# Tuning a nanobody against a DUF3791 protein

The target was a DUF3791 domain-containing protein from Bacteroidota.

Target sequence: MEREQVGRIRYMVALISEFAKLYGLAPGRAYLYLKRFGGMDYVEEHYEVLHTLSFAEVLSDLSVICQRHGGFLMYDGYAALPRF

Starting nanobody, numbered sequentially rather than by an antibody scheme: EVQLVESGGGLVQPGGSLRLSCAASGFTFSSYVMAWFRQAPGKEREFVAESSNNVLKVYGASVVGRFTMSRDDSKNTVYLQMNSLRAEDTAVYYCAAERDDSYDDDWEYWGQGTLVTVSS

This is the structural model for those sequences.
């Protein structure tokens, strides 16, 4: 019970960090974007499946989910692309 | 004392353009995320755009592709270029600020607003 809760928290922290790195955001801005546009809710609801997938897959899903909820990340007038 | 002062609102025809400005004073501008919100009569306040560091901008779906936010730290000013205006863009537009290290969406400072009316 407590160990599973710690695992969920660690997963969410790591996921927020990877999202921030992907888009060049401060971690707080990444968290607030995900929260504002339904990304955090999606992760919380689907954790059991998502934590078994690669971060690349989950980050792609998060980007799509946030756009469906009305969020758009833009570089100079076009949608932001993942960077590696 | 912190002040955020919006300007540039007015009456414009559908399809027209306006540029809003928000002049900030009383805080270290470079340490703050700046945003635009709007509130139409009888509706809840709506997120429009935010900008930190001027590299990546966030837009709401209702304005993406039509509005462009920019930020000039040397003038402590943010701008909102509004193109292809529609009647549903009619609202009071507010400038807001919060620290760039915040994990809270409680915006610390707000301007008084500038009215944009889009009407034939």

All structures and binding outcomes here were computed, not measured.

## Trial 1: L56V

With L56V in place, the binder was predicted to bind better, and this became the best design so far. Leu56, in CDR2, had rested against the target's Leu25, Leu73, Met74 and Tyr75. Valine kept Leu25 and Leu73 and traded the others for Ala80, while the binder's Asn54 also came to lie against Leu25. The shorter, branched side chain may have fitted this hydrophobic patch more comfortably.

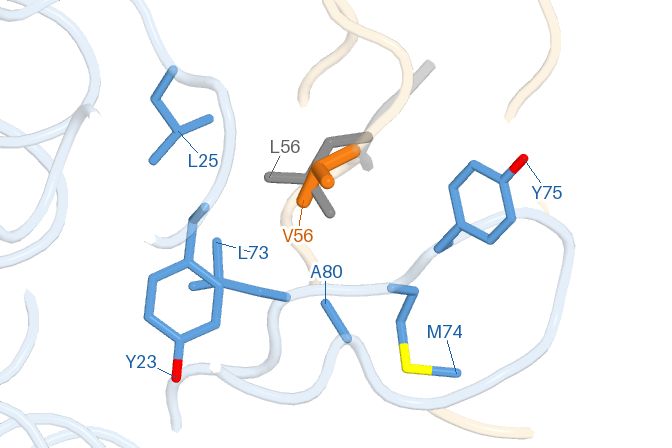
L56V, with the old side chain in gray, the new one in orange, and target residues including Leu25, Leu73 and Ala80 in blue. The close-ups each come from a single predicted structure, whose polar contacts are dashed; some don't hold up in repeat predictions, and the text doesn't count them.

## Trial 2: W107E

Relative to the best design so far, W107E made the nanobody a much poorer predicted binder. Trp107, in CDR3, had only grazed the target's Arg29 and Arg36, and glutamate grazed just Arg36, forming no salt bridge. In CDR2, Asn54 left the target's Leu25, and Asn53 gained a hydrogen bond to the backbone of the target's Gly24. These contacts hardly explain so large a loss, though the tryptophan may have supported the shape of CDR3.

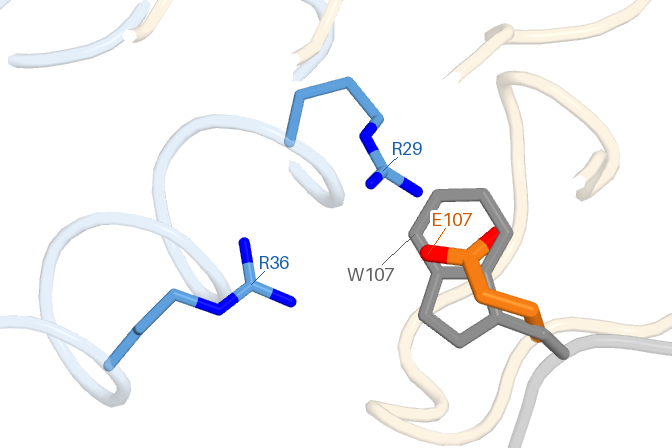
W107E beside the target's Arg29 and Arg36.

## Trial 3: Y103D

The Y103D replacement reduced predicted affinity. Tyr103, in CDR3, had lain against Pro27, Gly28 and Tyr31 on a target helix, whereas aspartate only brushed Gly28, Tyr31 and Leu32. Glycine leaves an open spot on a helix that a flat ring can cover, and a short, charged side chain probably could not do the same.

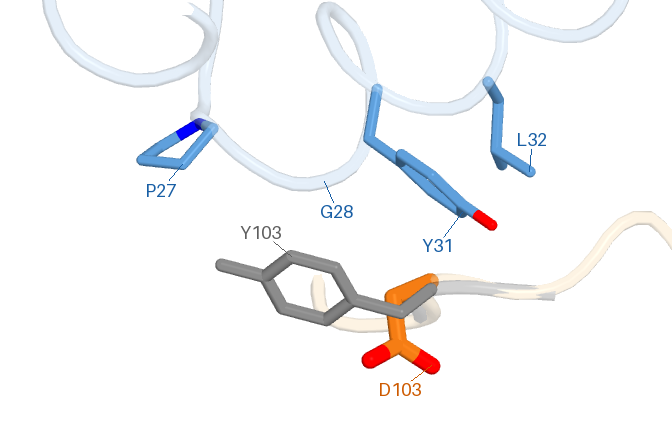
Y103D with the target's Pro27, Gly28, Tyr31 and Leu32.

## Trial 4: W107R

Compared with the best design so far, W107R seemed to disfavor complex formation in the model. Where tryptophan had lightly touched the target's Arg29 and Arg36, arginine brought another positive charge close to them. The binder's Asn54 also exchanged its contact with the target's Leu25 for a hydrogen bond to the Gly24 backbone. Repulsion may have contributed, but glutamate had fared badly too, which points to the missing tryptophan as a shared cause.

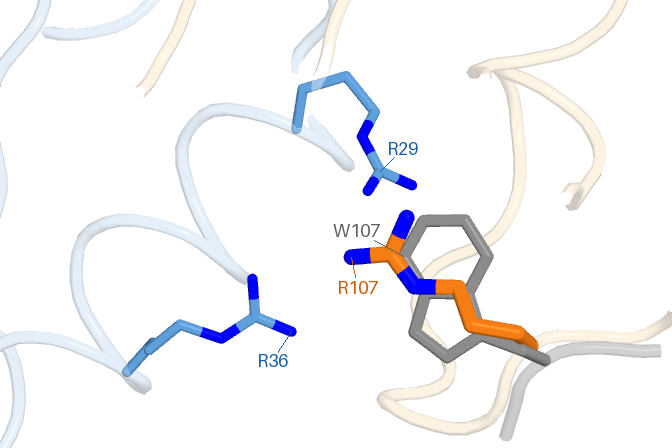
W107R near the target's Arg29 and Arg36.

## Trial 5: E50L

With E50L in place, the binder was expected to bind far worse. Glu50, in CDR2, had formed salt bridges with the target's Arg29 and Arg36. The leucine variant could not be placed reliably on the target, so its contacts are unknown. Leucine cannot pair with a positive charge, and the replacement probably removed an electrostatic anchor.

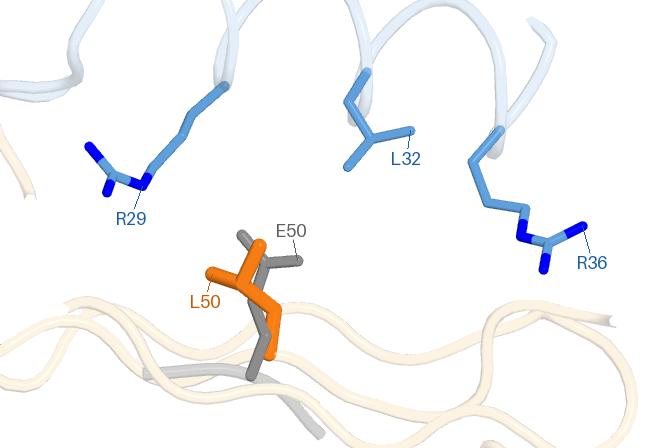
E50L with the target's Arg29, Leu32 and Arg36.

## Trial 6: Y103E

Against the best design so far, Y103E gave a poorer binder in the prediction. Glutamate reaches farther than aspartate, yet it only skimmed the target's Tyr31 and Leu32, and the tyrosine's close fit against Pro27, Gly28 and Tyr31 was gone. Extra length apparently did not make up for the ring.

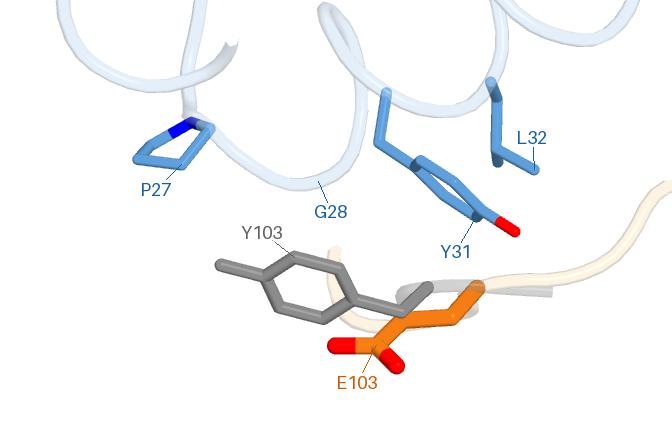
Y103E alongside the target's Pro27, Gly28, Tyr31 and Leu32.

## Trial 7: Y103N

The Y103N replacement lowered computed affinity. Like aspartate, asparagine lost the target's Pro27 and made only glancing contact with Gly28, Tyr31 and Leu32. Because asparagine is neutral, negative charge alone could not account for the losses at this position. The likelier common cause was the removal of a broad aromatic surface.

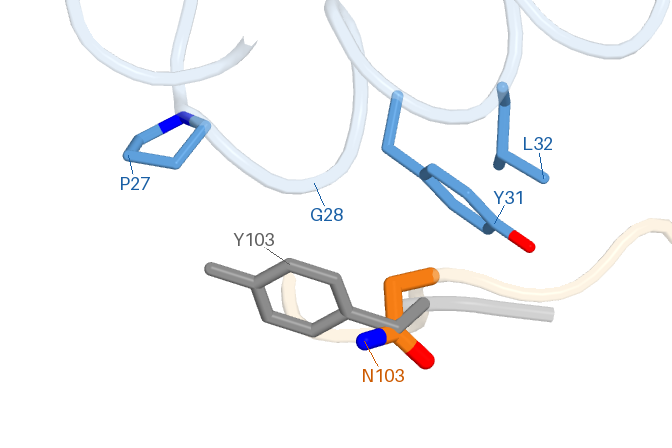
Y103N next to the target's Pro27, Gly28, Tyr31 and Leu32.

## Trial 8: W107K

Relative to the best design so far, W107K was predicted to disfavor the complex. Lysine put a positive charge near the target's Arg29 and Arg36, where tryptophan had been neutral. The binder's Asp105 settled against the target's Leu32, while its Asn54 lost contact with Leu25. Every replacement of Trp107 had disturbed that CDR2 contact, suggesting that the tryptophan influenced how the binder sat as a whole.

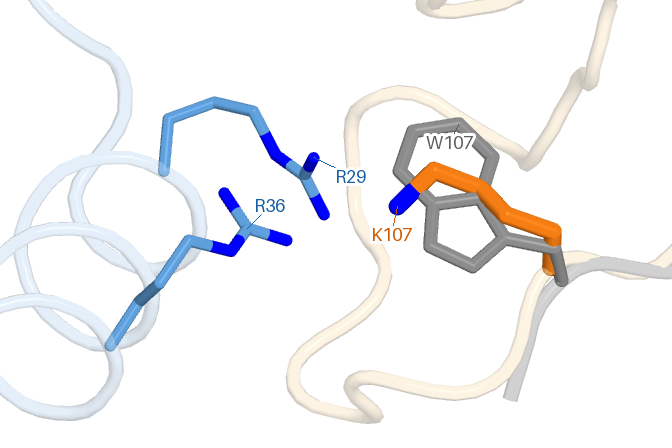
W107K with the target's Arg29 and Arg36.

## Trial 9: V33A

With V33A in place, modelled binding improved, and the replacement was carried forward with L56V. In CDR1, alanine lay against the target's Arg29 just as valine had. The gains came around it: the binder's Ser52 and Glu98 now pressed against Arg29, and the backbone of its Arg99 made a hydrogen bond to that same residue. Trimming the side chain plausibly gave the target's arginine room to nestle among the loops.

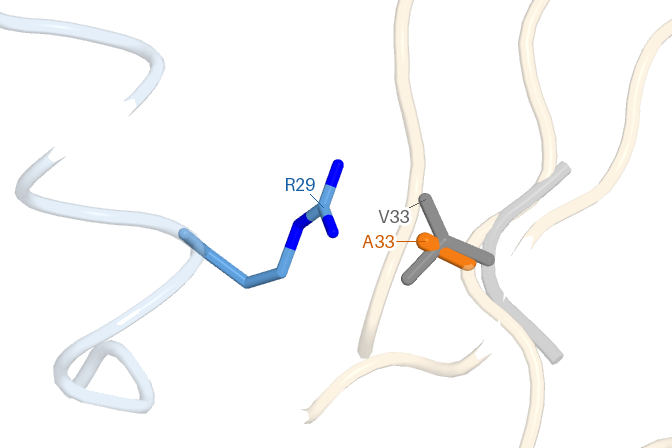
V33A beside the target's Arg29.

## Trial 10: Y103F

Compared with the best design so far, Y103F gave a roughly equivalent predicted binder and was not kept. Phenylalanine covered the target's Pro27, Gly28 and Tyr31 as tyrosine had, although the backbone hydrogen bond from the binder's Arg99 to the target's Arg29 disappeared. Alongside the polar replacements, this suggested that the ring mattered and its hydroxyl was dispensable.

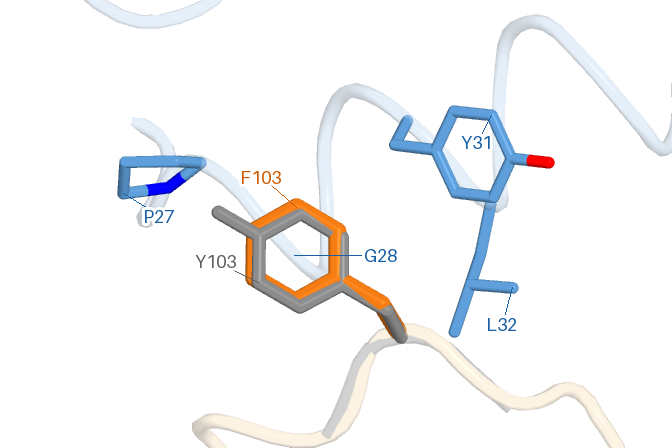
Y103F with the target's Pro27, Gly28, Tyr31 and Leu32.

## Trial 11: D104K

The D104K replacement was about neutral for predicted affinity, so Asp104 stayed. At this CDR3 position, aspartate and lysine alike scarcely reached the target's Leu32. Elsewhere, the binder's Val58 gained contact with the target's Leu73, to no evident benefit. Tolerance of a charge reversal suggested that side chain 104 contributed little to the interface.

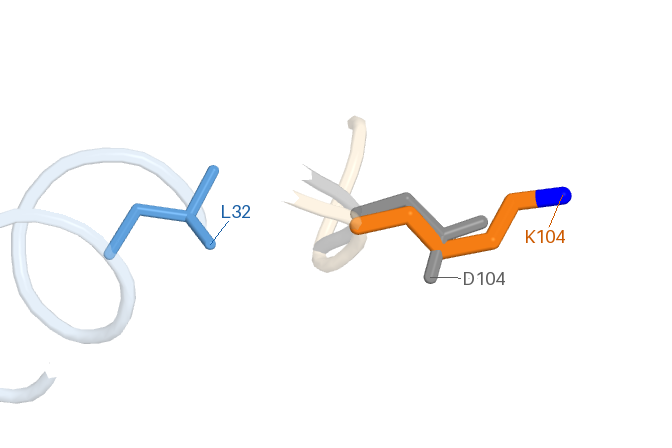
D104K near the target's Leu32.

## Trial 12: S52L

Relative to the best design so far, S52L seemed to leave modelled complex formation unaffected, and it was set aside. Ser52, in CDR2, had touched the target's Arg29, whereas leucine leaned on Leu25. The binder's Val58 gained contacts with the target's Phe37 and Gly71, but framework residue Ala61 lost both its backbone hydrogen bond and its packing with the target's Gly70. The gains and losses may have cancelled.

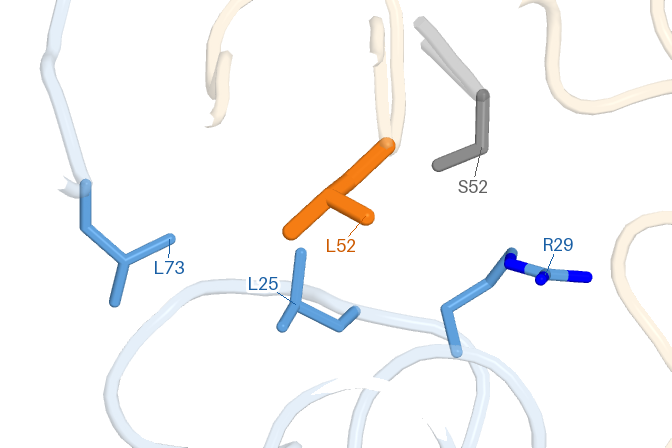
S52L among the target's Leu25, Arg29 and Leu73.

## Trial 13: K57W

With K57W in place, the binder was predicted to bind about as well as before, and lysine was retained. Both residues at this CDR2 position made a backbone-to-backbone hydrogen bond with Met74, in a target strand. Such a bond does not directly involve the side chain, which probably explains why so different a residue changed so little.

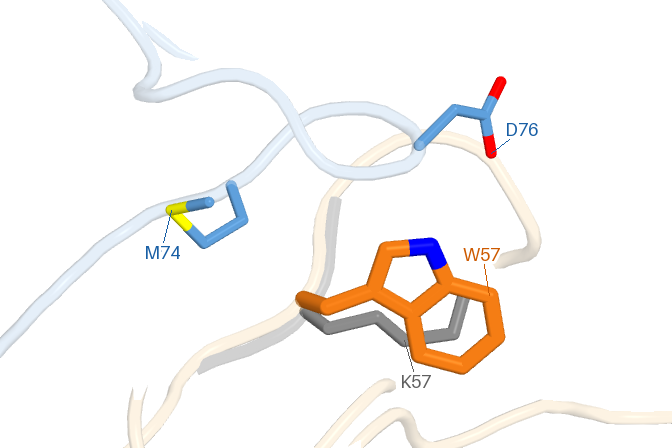
K57W with the target's Met74 and Asp76.

## Trial 14: D105E

Against the best design so far, D105E made the nanobody a better predicted binder, and it joined L56V and V33A. Asp105, in CDR3, had only brushed the target's Leu32, while glutamate lay against both Leu32 and Lys35. The backbone hydrogen bond from the binder's Arg99 to the target's Arg29 was lost. With the charge unchanged and no salt bridge seen, the benefit probably came from the reach of an extra methylene group.

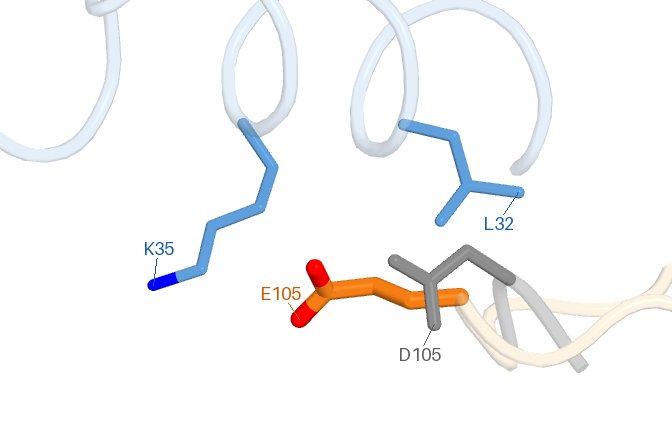
D105E beside the target's Leu32 and Lys35.

## Trial 15: Y103F

The Y103F replacement, now made alongside Glu105, had little effect on computed affinity and was not adopted. Phenylalanine again preserved the contacts with the target's Pro27, Gly28 and Tyr31. The nearby change in CDR3 had apparently created no new need for the tyrosine's hydroxyl.

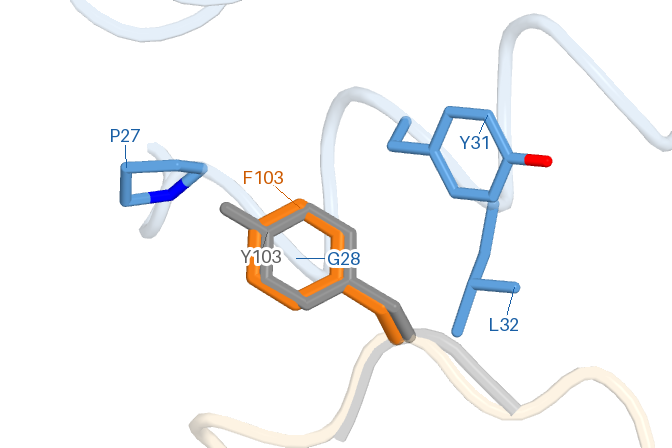
Y103F alongside the target's Pro27, Gly28, Tyr31 and Leu32.

## Trial 16: E98Q

Relative to the best design so far, E98Q left predicted complex formation about the same, so Glu98 remained. This CDR3 glutamate had lain against the target's Arg29 and formed a salt bridge with it. Glutamine stayed in contact and made a hydrogen bond instead. A neutral polar partner seemed sufficient here, perhaps because the binder's Glu50 still offered the arginine a negative charge.

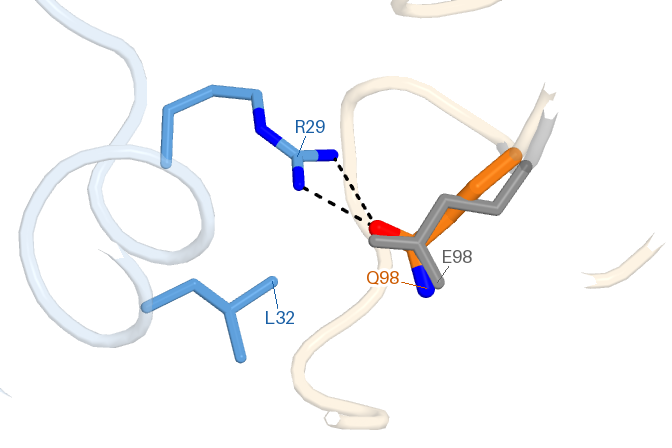
E98Q with the target's Arg29 and Leu32.

## Trial 17: R99Q

With R99Q in place, expected binding was essentially unchanged, and the replacement was dropped. Arginine and glutamine at this CDR3 position each made only marginal contact with the target's Arg29. Removing a positive charge near an arginine can relieve repulsion, but this side chain was probably too far away to matter.

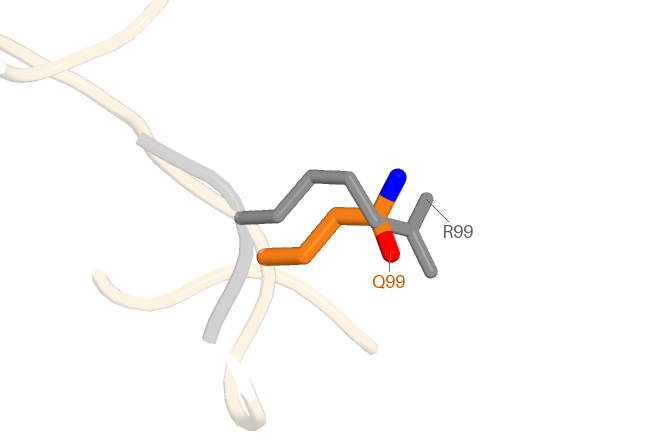
R99Q, with no target residue close enough to be drawn.

## Trial 18: Y59K

Compared with the best design so far, Y59K made the nanobody a far poorer predicted binder. Like Tyr59 in CDR2, lysine made a backbone hydrogen bond with the target's Phe72 and rested on Met74. However, framework residue Val64 lost its own contact with Met74. That small change does not fully explain so large a drop, though the ring may have held together a hydrophobic cluster that a flexible, charged side chain could not.

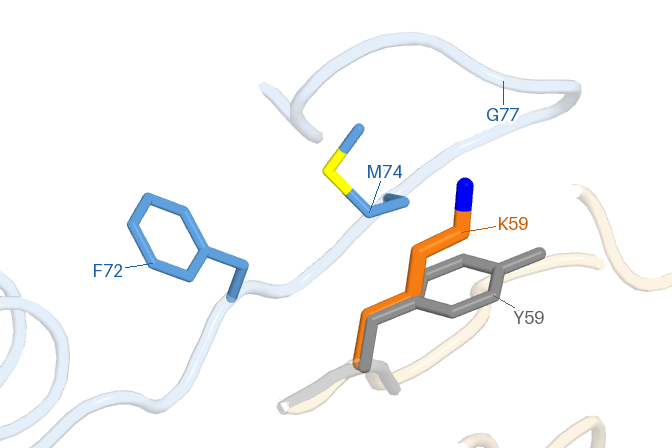
Y59K near the target's Phe72, Met74 and Gly77.

## The final design

The best design overall was V33A/L56V/D105E. It was predicted to bind far better than the starting nanobody, and its interface was modelled with confidence.

Final sequence: EVQLVESGGGLVQPGGSLRLSCAASGFTFSSYAMAWFRQAPGKEREFVAESSNNVVKVYGASVVGRFTMSRDDSKNTVYLQMNSLRAEDTAVYYCAAERDDSYDEDWEYWGQGTLVTVSS

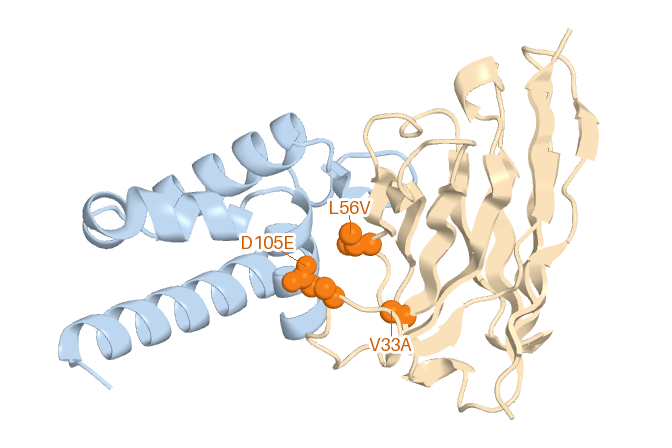
The final complex, with the target in pale blue, the binder in pale orange and the V33A/L56V/D105E side chains as orange spheres.

## What this target wants from a binder

Around the target's Arg29, the predictions favored an acidic partner and enough room. The binder's Glu50 supplied a salt bridge, a small alanine suited position 33, and either glutamate or glutamine served at 98.

Along the same target helix, they favored an aromatic ring at binder position 103, tyrosine or phenylalanine, to cover Pro27, Gly28 and Tyr31. Glutamate at 105 reached the target's Leu32 and Lys35 better than aspartate did. The binder's Phe47 and Val58 also met this helix, but were never varied.

At the target strand containing Phe72 to Met74 and the adjoining Gly70, binder residues 57, 59 and 61 made backbone hydrogen bonds. Here the predictions preferred valine to leucine at 56 and tyrosine to lysine at 59, while 57 accepted lysine or tryptophan. Elsewhere, positions 52, 99 and 104 each tolerated the one replacement tried.

The predictions argued against leucine in place of Glu50, lysine in place of Tyr59, small polar or acidic residues at 103, and a charge of either sign at 107, where tryptophan was favored even though it hardly touched the target.